Substitutions in an antibody Fv modelled against a sigma-70 region 4 protein

The target is an RNA polymerase sigma-70 region 4 domain-containing protein.

Target sequence: MSSKHIETKHKIKNINNKLIFNEMLENSMLSEIEKKMMRMYYVENKTMDYIADELGYSPQGILKMHKRILKRIGSLL

Starting Fv, with heavy (H:) and light (L:) chains each numbered sequentially: VH: QVQLQESGPGLVKPSETLSLTCTVSGYSITSGYYWNWIRQPFGKGLEWMGYINYNGKTKFNPSLKNRVTISRDTSKNQFSLKLSSVTAADTAVYYCARDDGEYGLDYWGQGTTVTVSS VL: DIQMTQSPSSLSASVGDRVTITCRASQDIKDNLNWYQQKPGKAPKLLIYYTDSLESGVPSRFSGSGSGTDYTFTISSLQPEDIATYFCQQGLNIVLTFGGGTKLEIK

Computed backbone of the complex, before any changes:
């Protein structure tokens, strides 16, 4: 994970209002499955392993999805 | 240096259980990653069978109809495959492999041939 | 399961030729496509991950491209040591699936 992705992840973890976080997701161009993954990880504190299993992704797939999402939303923060 | 090595019987009788072990050196199987079994029937493509991850969680290919068990012995740094009720269709080269997540299946064993024959 | 259709199944080319192999996925795999080289009697070796990223130590004559359902592997100038079978593999969904392979020979 690049330093830019780590920085974006840090900003997301500092959002302490669930309504503000959900509004950010709804203003994004993320798909419904991508939004669900983000809520599971950042709001519900599920692990990437759990999320991959629940959504049917491989370890390869969930990691790449998360990196892509962080890149796409980094400008909203 | 990470190395994976398959071991086990090369001949298994129909209806019996195929049992293989992968010995990992250069990295602790409890420290990270996904530890996979993949097979290649002669003249055919590769088929993912399942994994056990660093926390001991397993996933299996549903096409194998619950015949697969993957387990580990952390004291020997090994993970193992059992495939029950084998038929001639299970004759293949069996590989163990590491899934990095970021780089895919980056380290493979050399493979071991298992023949199912009476 | 995501089916991977790889073509051609075999290919003969001369040293120095540009070689192209394709894979088509049964659904969008969002660039989660890896390429492996398998020499006779050996395990597969990862060459390219995530469509176009070269694994460490892999020569620059190997490249990958594509998106969605359609992906391409290219050897820009074939070398004698490139004789092998090449496989694509989708890594999006939990049941990892592989293309049927392309056997590459030098004529």
């Amino acid at each position: 994970m690049s330093s830019k992705h780590i920085e974006t992840k840090h900003k997301i973890k500092n959002i302490n209002n669930k309504l503000i976080f959900n509004e950010m997701l709804e203003n994004s161009m993320l798909s419904e499955i991508e939004k669900k993954m983000m809520r599971m990880y950042y709001v519900e504190n599920k692990t990437m392993d759990y999320i991959a299993d629940e959504l049917g992704y491989s370890p390869q797939g969930i990691l790449k999805m998360h990196k892509r999402i962080l890149k796409r939303i980094g400008s909203l923060l | 240096q990470v190395q994976l090595q398959e071991s086990g019987p090369g001949l298994v009788k129909p209806s019996e259980t195929l049992s293989l072990t992968c010995t990992v050196s250069g990295y602790s199987i409890t420290s990270g990653y996904y530890w996979n079994w993949i097979r290649q029937p002669f003249g055919k493509g590769l088929e993912w069978m399942g994994y056990i991850n660093y926390n001991g969680k397993t996933k299996f290919n549903p096409s194998l109809k619950n015949r697969v068990t993957i387990s580990r012995d952390t004291s020997k740094n090994q993970f193992s495959l059992k495939l029950s009720s084998v038929t001639a269709a299970d004759t293949a080269v069996y590989y163990c492999a590491r899934d990095d997540g970021e780089y895919g299946l980056d380290y493979w064993g050399q493979g071991t041939t298992v023949t199912v024959s009476s | 399961d995501i089916q991977m259709t790889q073509s051609p199944s075999s290919l003969s080319a001369s040293v120095g030729d540009r070689v192209t192999i394709t894979c088509r996925a049964s659904q969008d795999i969002k660039d989660n496509l890896n390429w492996y080289q398998q020499k006779p009697g050996k395990a597969p070796k990862l060459l390219i991950y995530y469509t176009d990223s070269l694994e460490s130590g892999v020569p620059s004559r190997f490249s990958g491209s594509g998106s969605g359902t359609d992906y391409t592997f290219t050897i820009s100038s074939l070398q004698p040591e490139d004789i092998a079978t090449y496989f694509c593999q989708q890594g999006l969904n939990i049941v990892l699936t592989f293309g049927g392979g392309t056997k590459l020979e030098i004529k």

Every structure here is computed, and every statement about binding rests on a prediction of the interface, not on a measurement.

What does L:I94→Y do in CDR-L3? Computed binding goes down. Neither the starting design nor this variant settles into a reliable position on the target, so there are no contacts to explain the loss. The starting design remains the best so far.

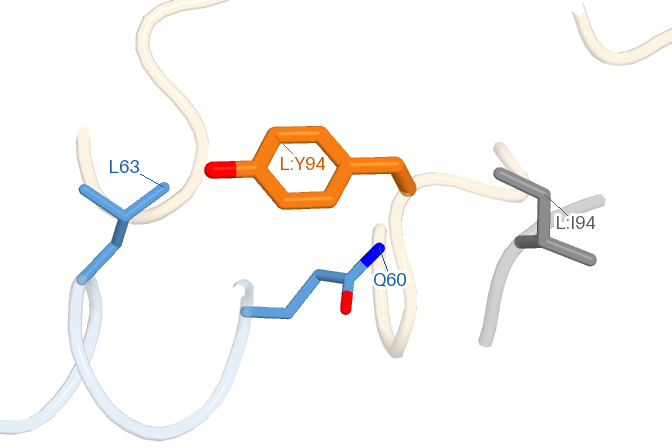
L:I94→Y with target Q60 and L63, showing the old side chain in gray, the new one in orange and the target's residues in blue. Here and below, any dashes link polar atoms that lie close in one sampled model; the text goes by what most predictions agree on, which may be fewer bonds.

How does L:G91→Y, in the same loop, compare with the start? It comes out behind in the prediction. Tyrosine adds bulk and restricts a backbone that glycine leaves flexible, but with both poses uncertain, the cause is unknown. The glycine stays.

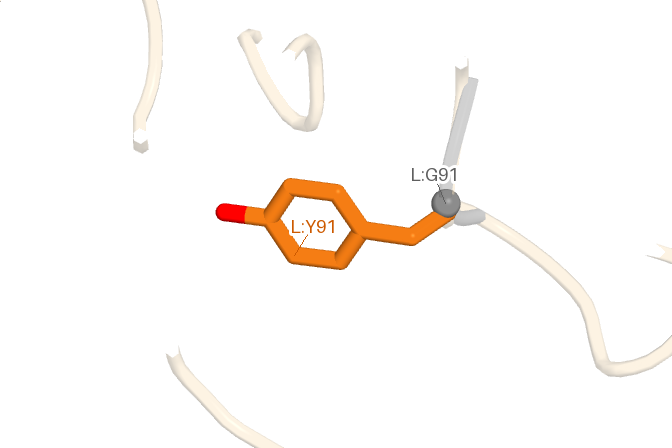
L:G91→Y, with no target residue near enough to be drawn.

What happens with L:I94→V? This is a predicted gain, and the variant becomes the best design so far. The Fv now takes a credible pose, in which the backbone of L:V94 hydrogen-bonds to the backbone of G56 in a target loop. Valine is one carbon smaller than isoleucine, and the much larger tyrosine fared worse, so a compact side chain may let the two backbones meet.

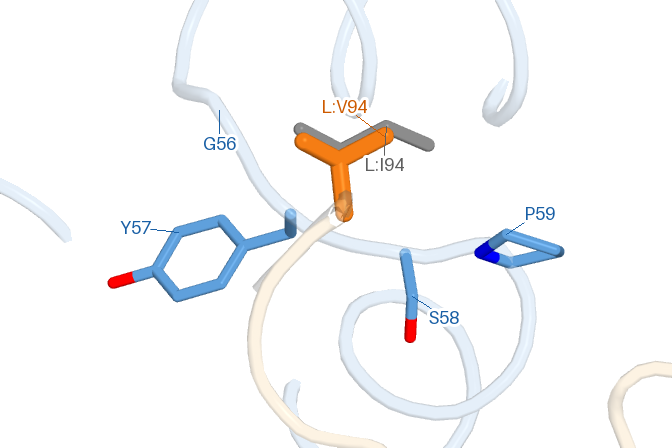
L:I94→V with target G56, Y57, S58 and P59.

How does H:G101→F + L:N93→D fare against the valine design? Predicted binding is much weaker, and the pair is dropped. H:G101, in CDR-H3, had only grazed target P59, Q60, L63 and K64, while L:N93 lay lightly against target G56, Y57 and S58. The variant has no dependable pose. Phenylalanine may be too large, or the new negative charge unwelcome, but the two effects cannot be separated.

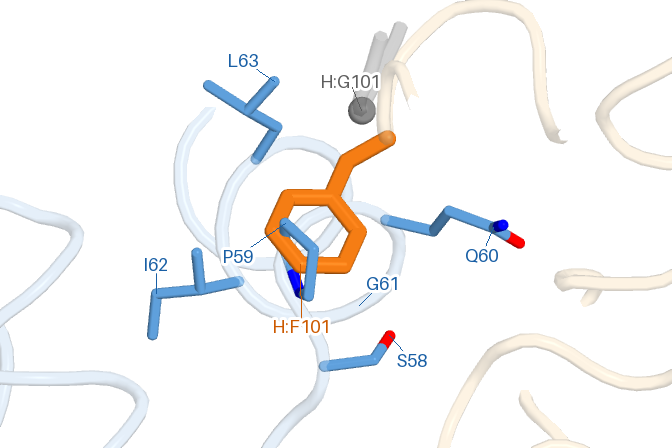
H:G101→F with target residues S58 through L63.

What follows from H:D99→Y in CDR-H3? The result is a large predicted loss. The aspartate had rested against target Q60 and formed a hydrogen bond with it, whereas the tyrosine variant cannot be placed with confidence. A short polar side chain probably suits this glutamine better than a bulky ring does, and H:D99 is kept.

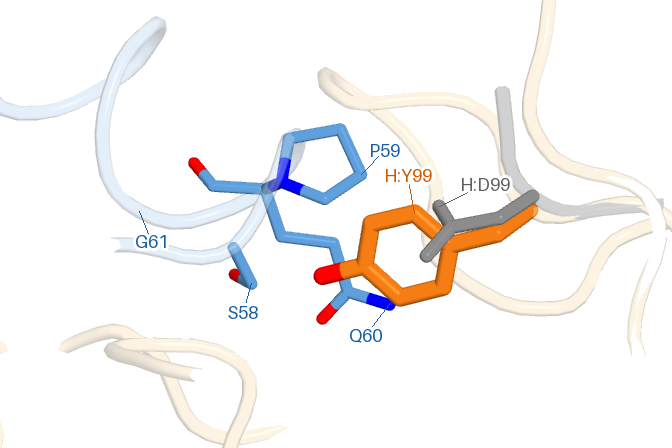
H:D99→Y with target S58, P59, Q60 and G61.

And H:D99→G + L:N93→D? Computed binding falls sharply, and the pose is uncertain. Glycine removes the side chain that bonded to target Q60, while aspartate puts a charge where L:N93 skimmed the target loop. Both replacements of H:D99 fit a need for its polar contact, although L:N93→D shares the possible blame here. Neither substitution is kept.

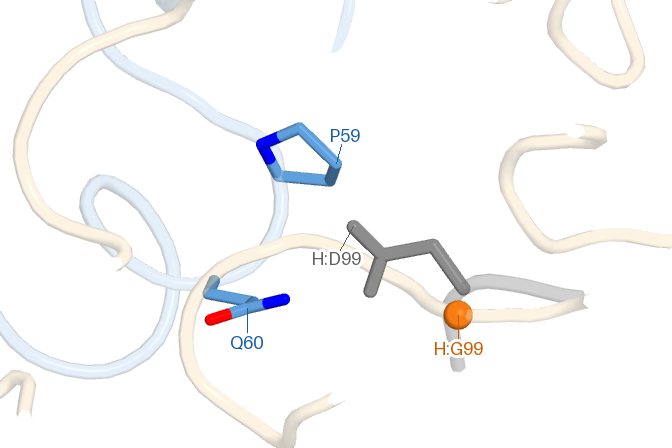
H:D99→G with target P59 and Q60.

Where does L:N93→L leave the design? It comes out behind the valine design in the prediction and is set aside. The asparagine had made only glancing contact with target G56, Y57 and S58, and the leucine variant lacks a trustworthy pose. So little is visibly given up that the contacts do not explain the loss.

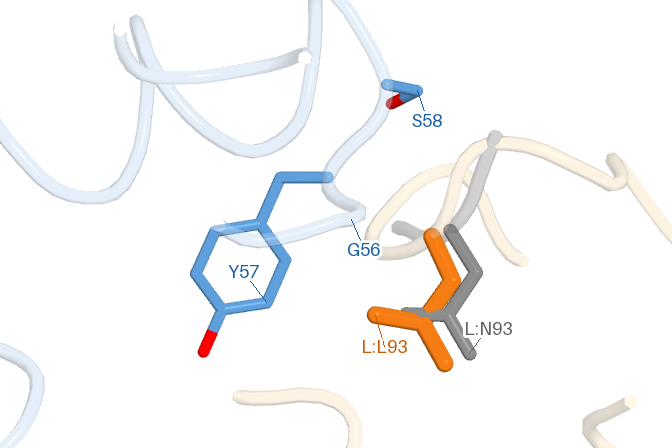
L:N93→L with target G56, Y57 and S58.

What is the effect of H:E102→I in CDR-H3? Predicted binding is far weaker. The glutamate had formed salt bridges with K64 and K67, neighbors on one face of a target helix, and its backbone had hydrogen-bonded to K64. Isoleucine cannot pair with either lysine, and no reliable pose remains. The negative charge appears to be an anchor, and it stays.

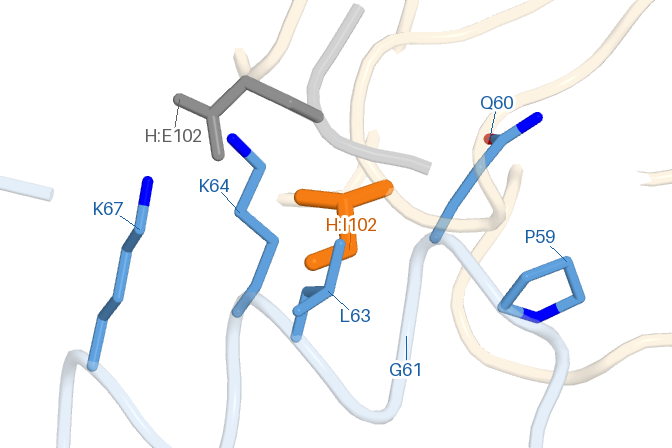
H:E102→I with nearby target residues, including L63, K64 and K67.

What about H:K59→T in CDR-H2? Computed binding goes down, so the lysine is retained. It had made a salt bridge with D53 on another target helix. Threonine is short and uncharged, and the loss of that ion pair plausibly explains why the variant's placement becomes doubtful.

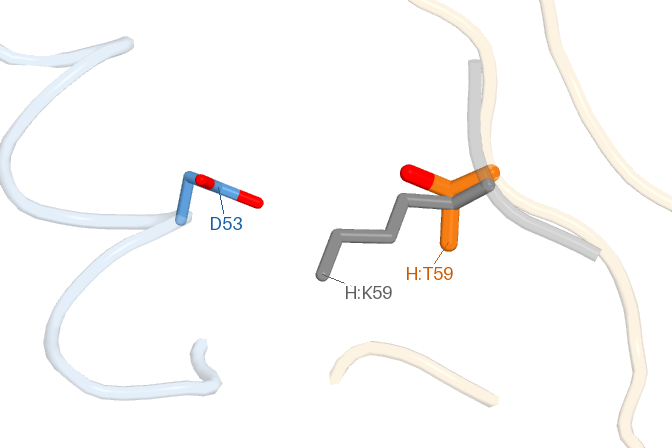
H:K59→T with target D53.

How does L:L92→I in CDR-L3 compare? It is a predicted loss, and leucine stays. L:L92 had lain against target Y57 and used its backbone for hydrogen bonds to target S58, one of them backbone to backbone. The isoleucine variant has no well-defined pose. Isoleucine is the same size but branches closer to the main chain, which may disturb both the packing and those bonds.

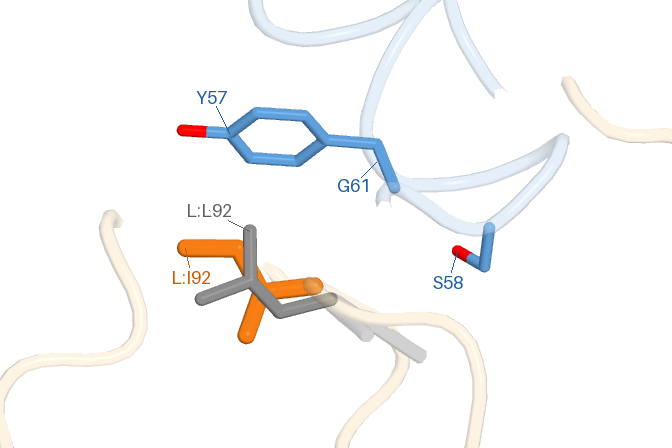
L:L92→I with target Y57, S58 and G61.

What comes of H:Y54→H + H:K57→N, both in CDR-H2? Predicted binding is weaker, and the pair is not carried forward. H:Y54 had touched and hydrogen-bonded to target D49, while H:K57 had leaned on target D53 and formed a salt bridge with it. With the pose now uncertain, histidine's shorter reach and asparagine's lack of charge are both reasonable suspects, but neither is tested alone.

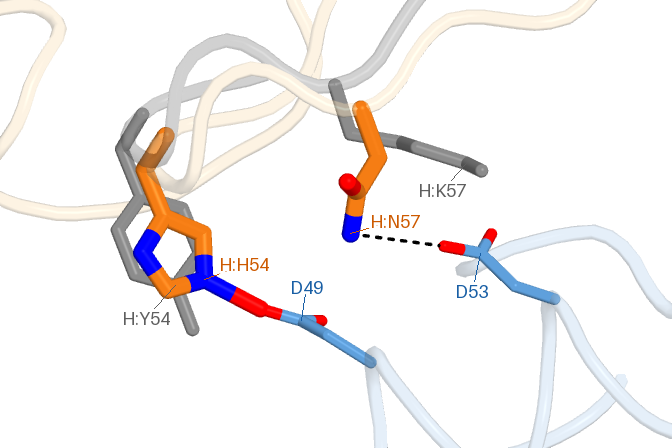
H:Y54→H + H:K57→N with target D49 and D53.

How does H:Y34→F + L:V94→Q turn out? It comes out far behind in the prediction and is discarded. H:Y34, in CDR-H1, had hydrogen-bonded to target D49 and sat against both D49 and P59, and L:V94 had made the backbone bond to target G56. Phenylalanine lacks tyrosine's hydroxyl, and glutamine is longer and more polar than valine. Either change could account for the absence of a convincing pose.

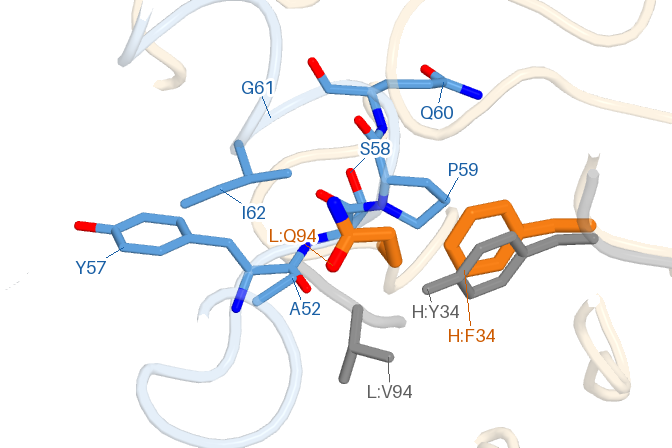
H:Y34→F + L:V94→Q with target A52 and Y57 through I62.

What does H:K57→R + H:G101→A do? Computed binding goes up by a large margin, making this the best design so far. Arginine keeps the salt bridge to target D53, though not the lysine's packing there. Where glycine hardly reached the target, alanine now nestles against its P59 and L63. Elsewhere, a hydrogen bond from L:Q89 to target Q60 disappears. A methyl group may fill a small nonpolar gap that phenylalanine would overfill, but arginine may also contribute, so the gain belongs to the pair.

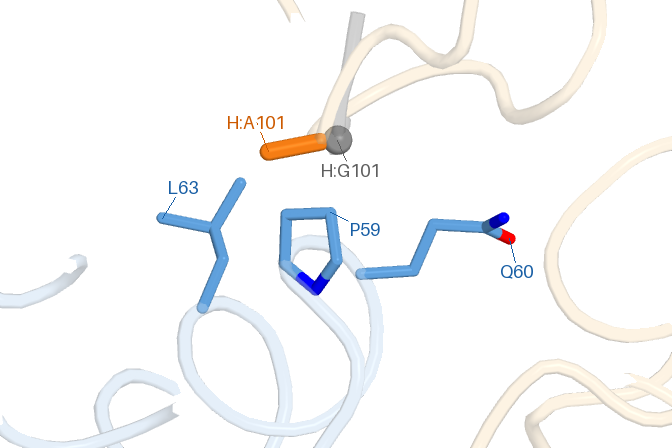
H:G101→A with target P59, Q60 and L63.

How does H:Y34→K fare on this new design? It brings a large predicted loss, with no reliable pose, and tyrosine is kept. Lysine could in principle pair with target D49, but it gives up both the hydroxyl that bonded to that residue and the ring that contacted D49 and P59. Together with the phenylalanine variant, this suggests that the site favors ring and hydroxyl together.

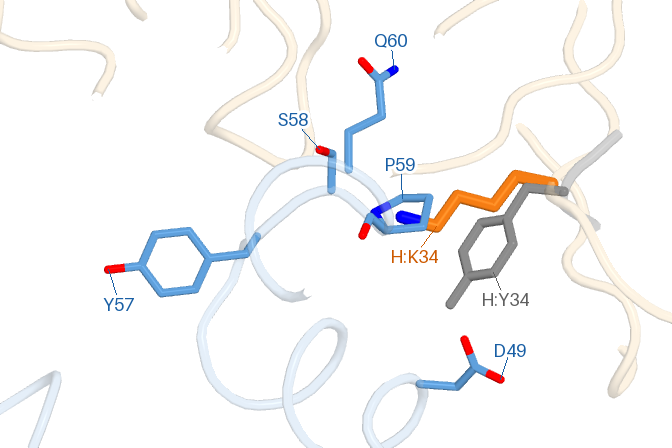
H:Y34→K with target D49 and Y57 through Q60.

What happens when L:N93→L is made in the design carrying H:R57 and H:A101? Predicted binding is stronger, and the substitution is kept. Leucine makes nonpolar contact with target Y57, which asparagine only brushed. H:K59 also gains a hydrogen bond to the backbone of target D53, and L:V94 shifts its packing from target G56 to S58. The same substitution was a predicted loss earlier, so its value depends on context. Perhaps the heavy-chain changes steady the pose enough for leucine to make use of the tyrosine.

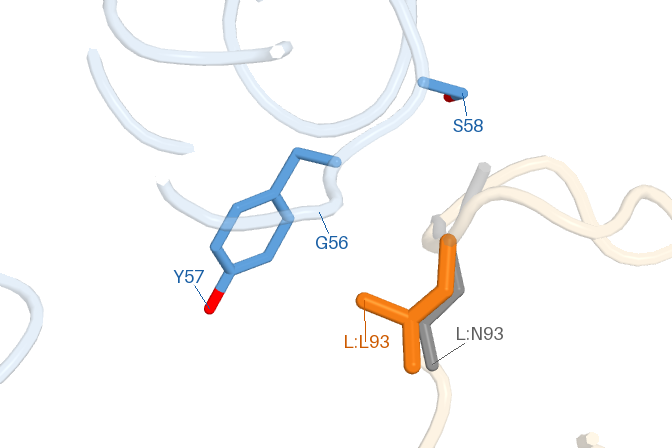
L:N93→L with target G56, Y57 and S58.

That variant is the best design overall, combining H:K57→R + H:G101→A + L:N93→L + L:I94→V. It comes out far ahead of the start in the prediction, though its modelled interface is only moderately certain.

Final design: VH: QVQLQESGPGLVKPSETLSLTCTVSGYSITSGYYWNWIRQPFGKGLEWMGYINYNGRTKFNPSLKNRVTISRDTSKNQFSLKLSSVTAADTAVYYCARDDAEYGLDYWGQGTTVTVSS VL: DIQMTQSPSSLSASVGDRVTITCRASQDIKDNLNWYQQKPGKAPKLLIYYTDSLESGVPSRFSGSGSGTDYTFTISSLQPEDIATYFCQQGLLVVLTFGGGTKLEIK

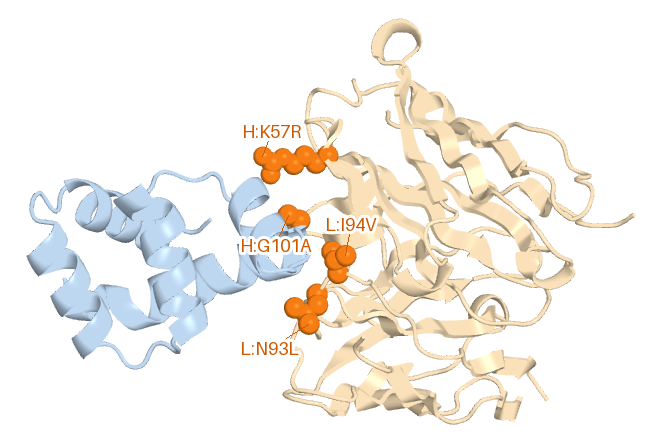
The whole final complex, with the target in pale blue, the binder in pale orange and the side chains that differ from the start as orange spheres.

What, then, does this target want from a binder? The predictions favor matching its two charged patches. On the acidic side, the tyrosines H:Y34 and H:Y54 hydrogen-bond to target D49, while the long, positive H:R57 and H:K59 pair with target D53. On the basic side, the negative H:E102 bridges target K64 and K67, with L:Y50 also resting against K64. Between the patches, a small nonpolar residue, H:A101, fits against target P59 and L63. Target Q60 takes polar partners: L:N34 in the final model, and H:D99 earlier, which is worth keeping although it is not among the final contacts.

Around the target loop, the predictions favor close backbone contact from CDR-L3. L:G91 hydrogen-bonds to target S58 and G61, L:L92 to S58, and the compact L:V94 to G56. Leucines at L:92 and L:93 cover target Y57, the latter helping only once the heavy-chain substitutions are present.

The predictions disfavor removing the paired charges, replacing H:Y34 or H:D99, putting isoleucine at L:92, and placing tyrosine at L:91 or L:94. Phenylalanine at H:101 and aspartate at L:93 also look unfavorable, though each appears only in combination with another substitution.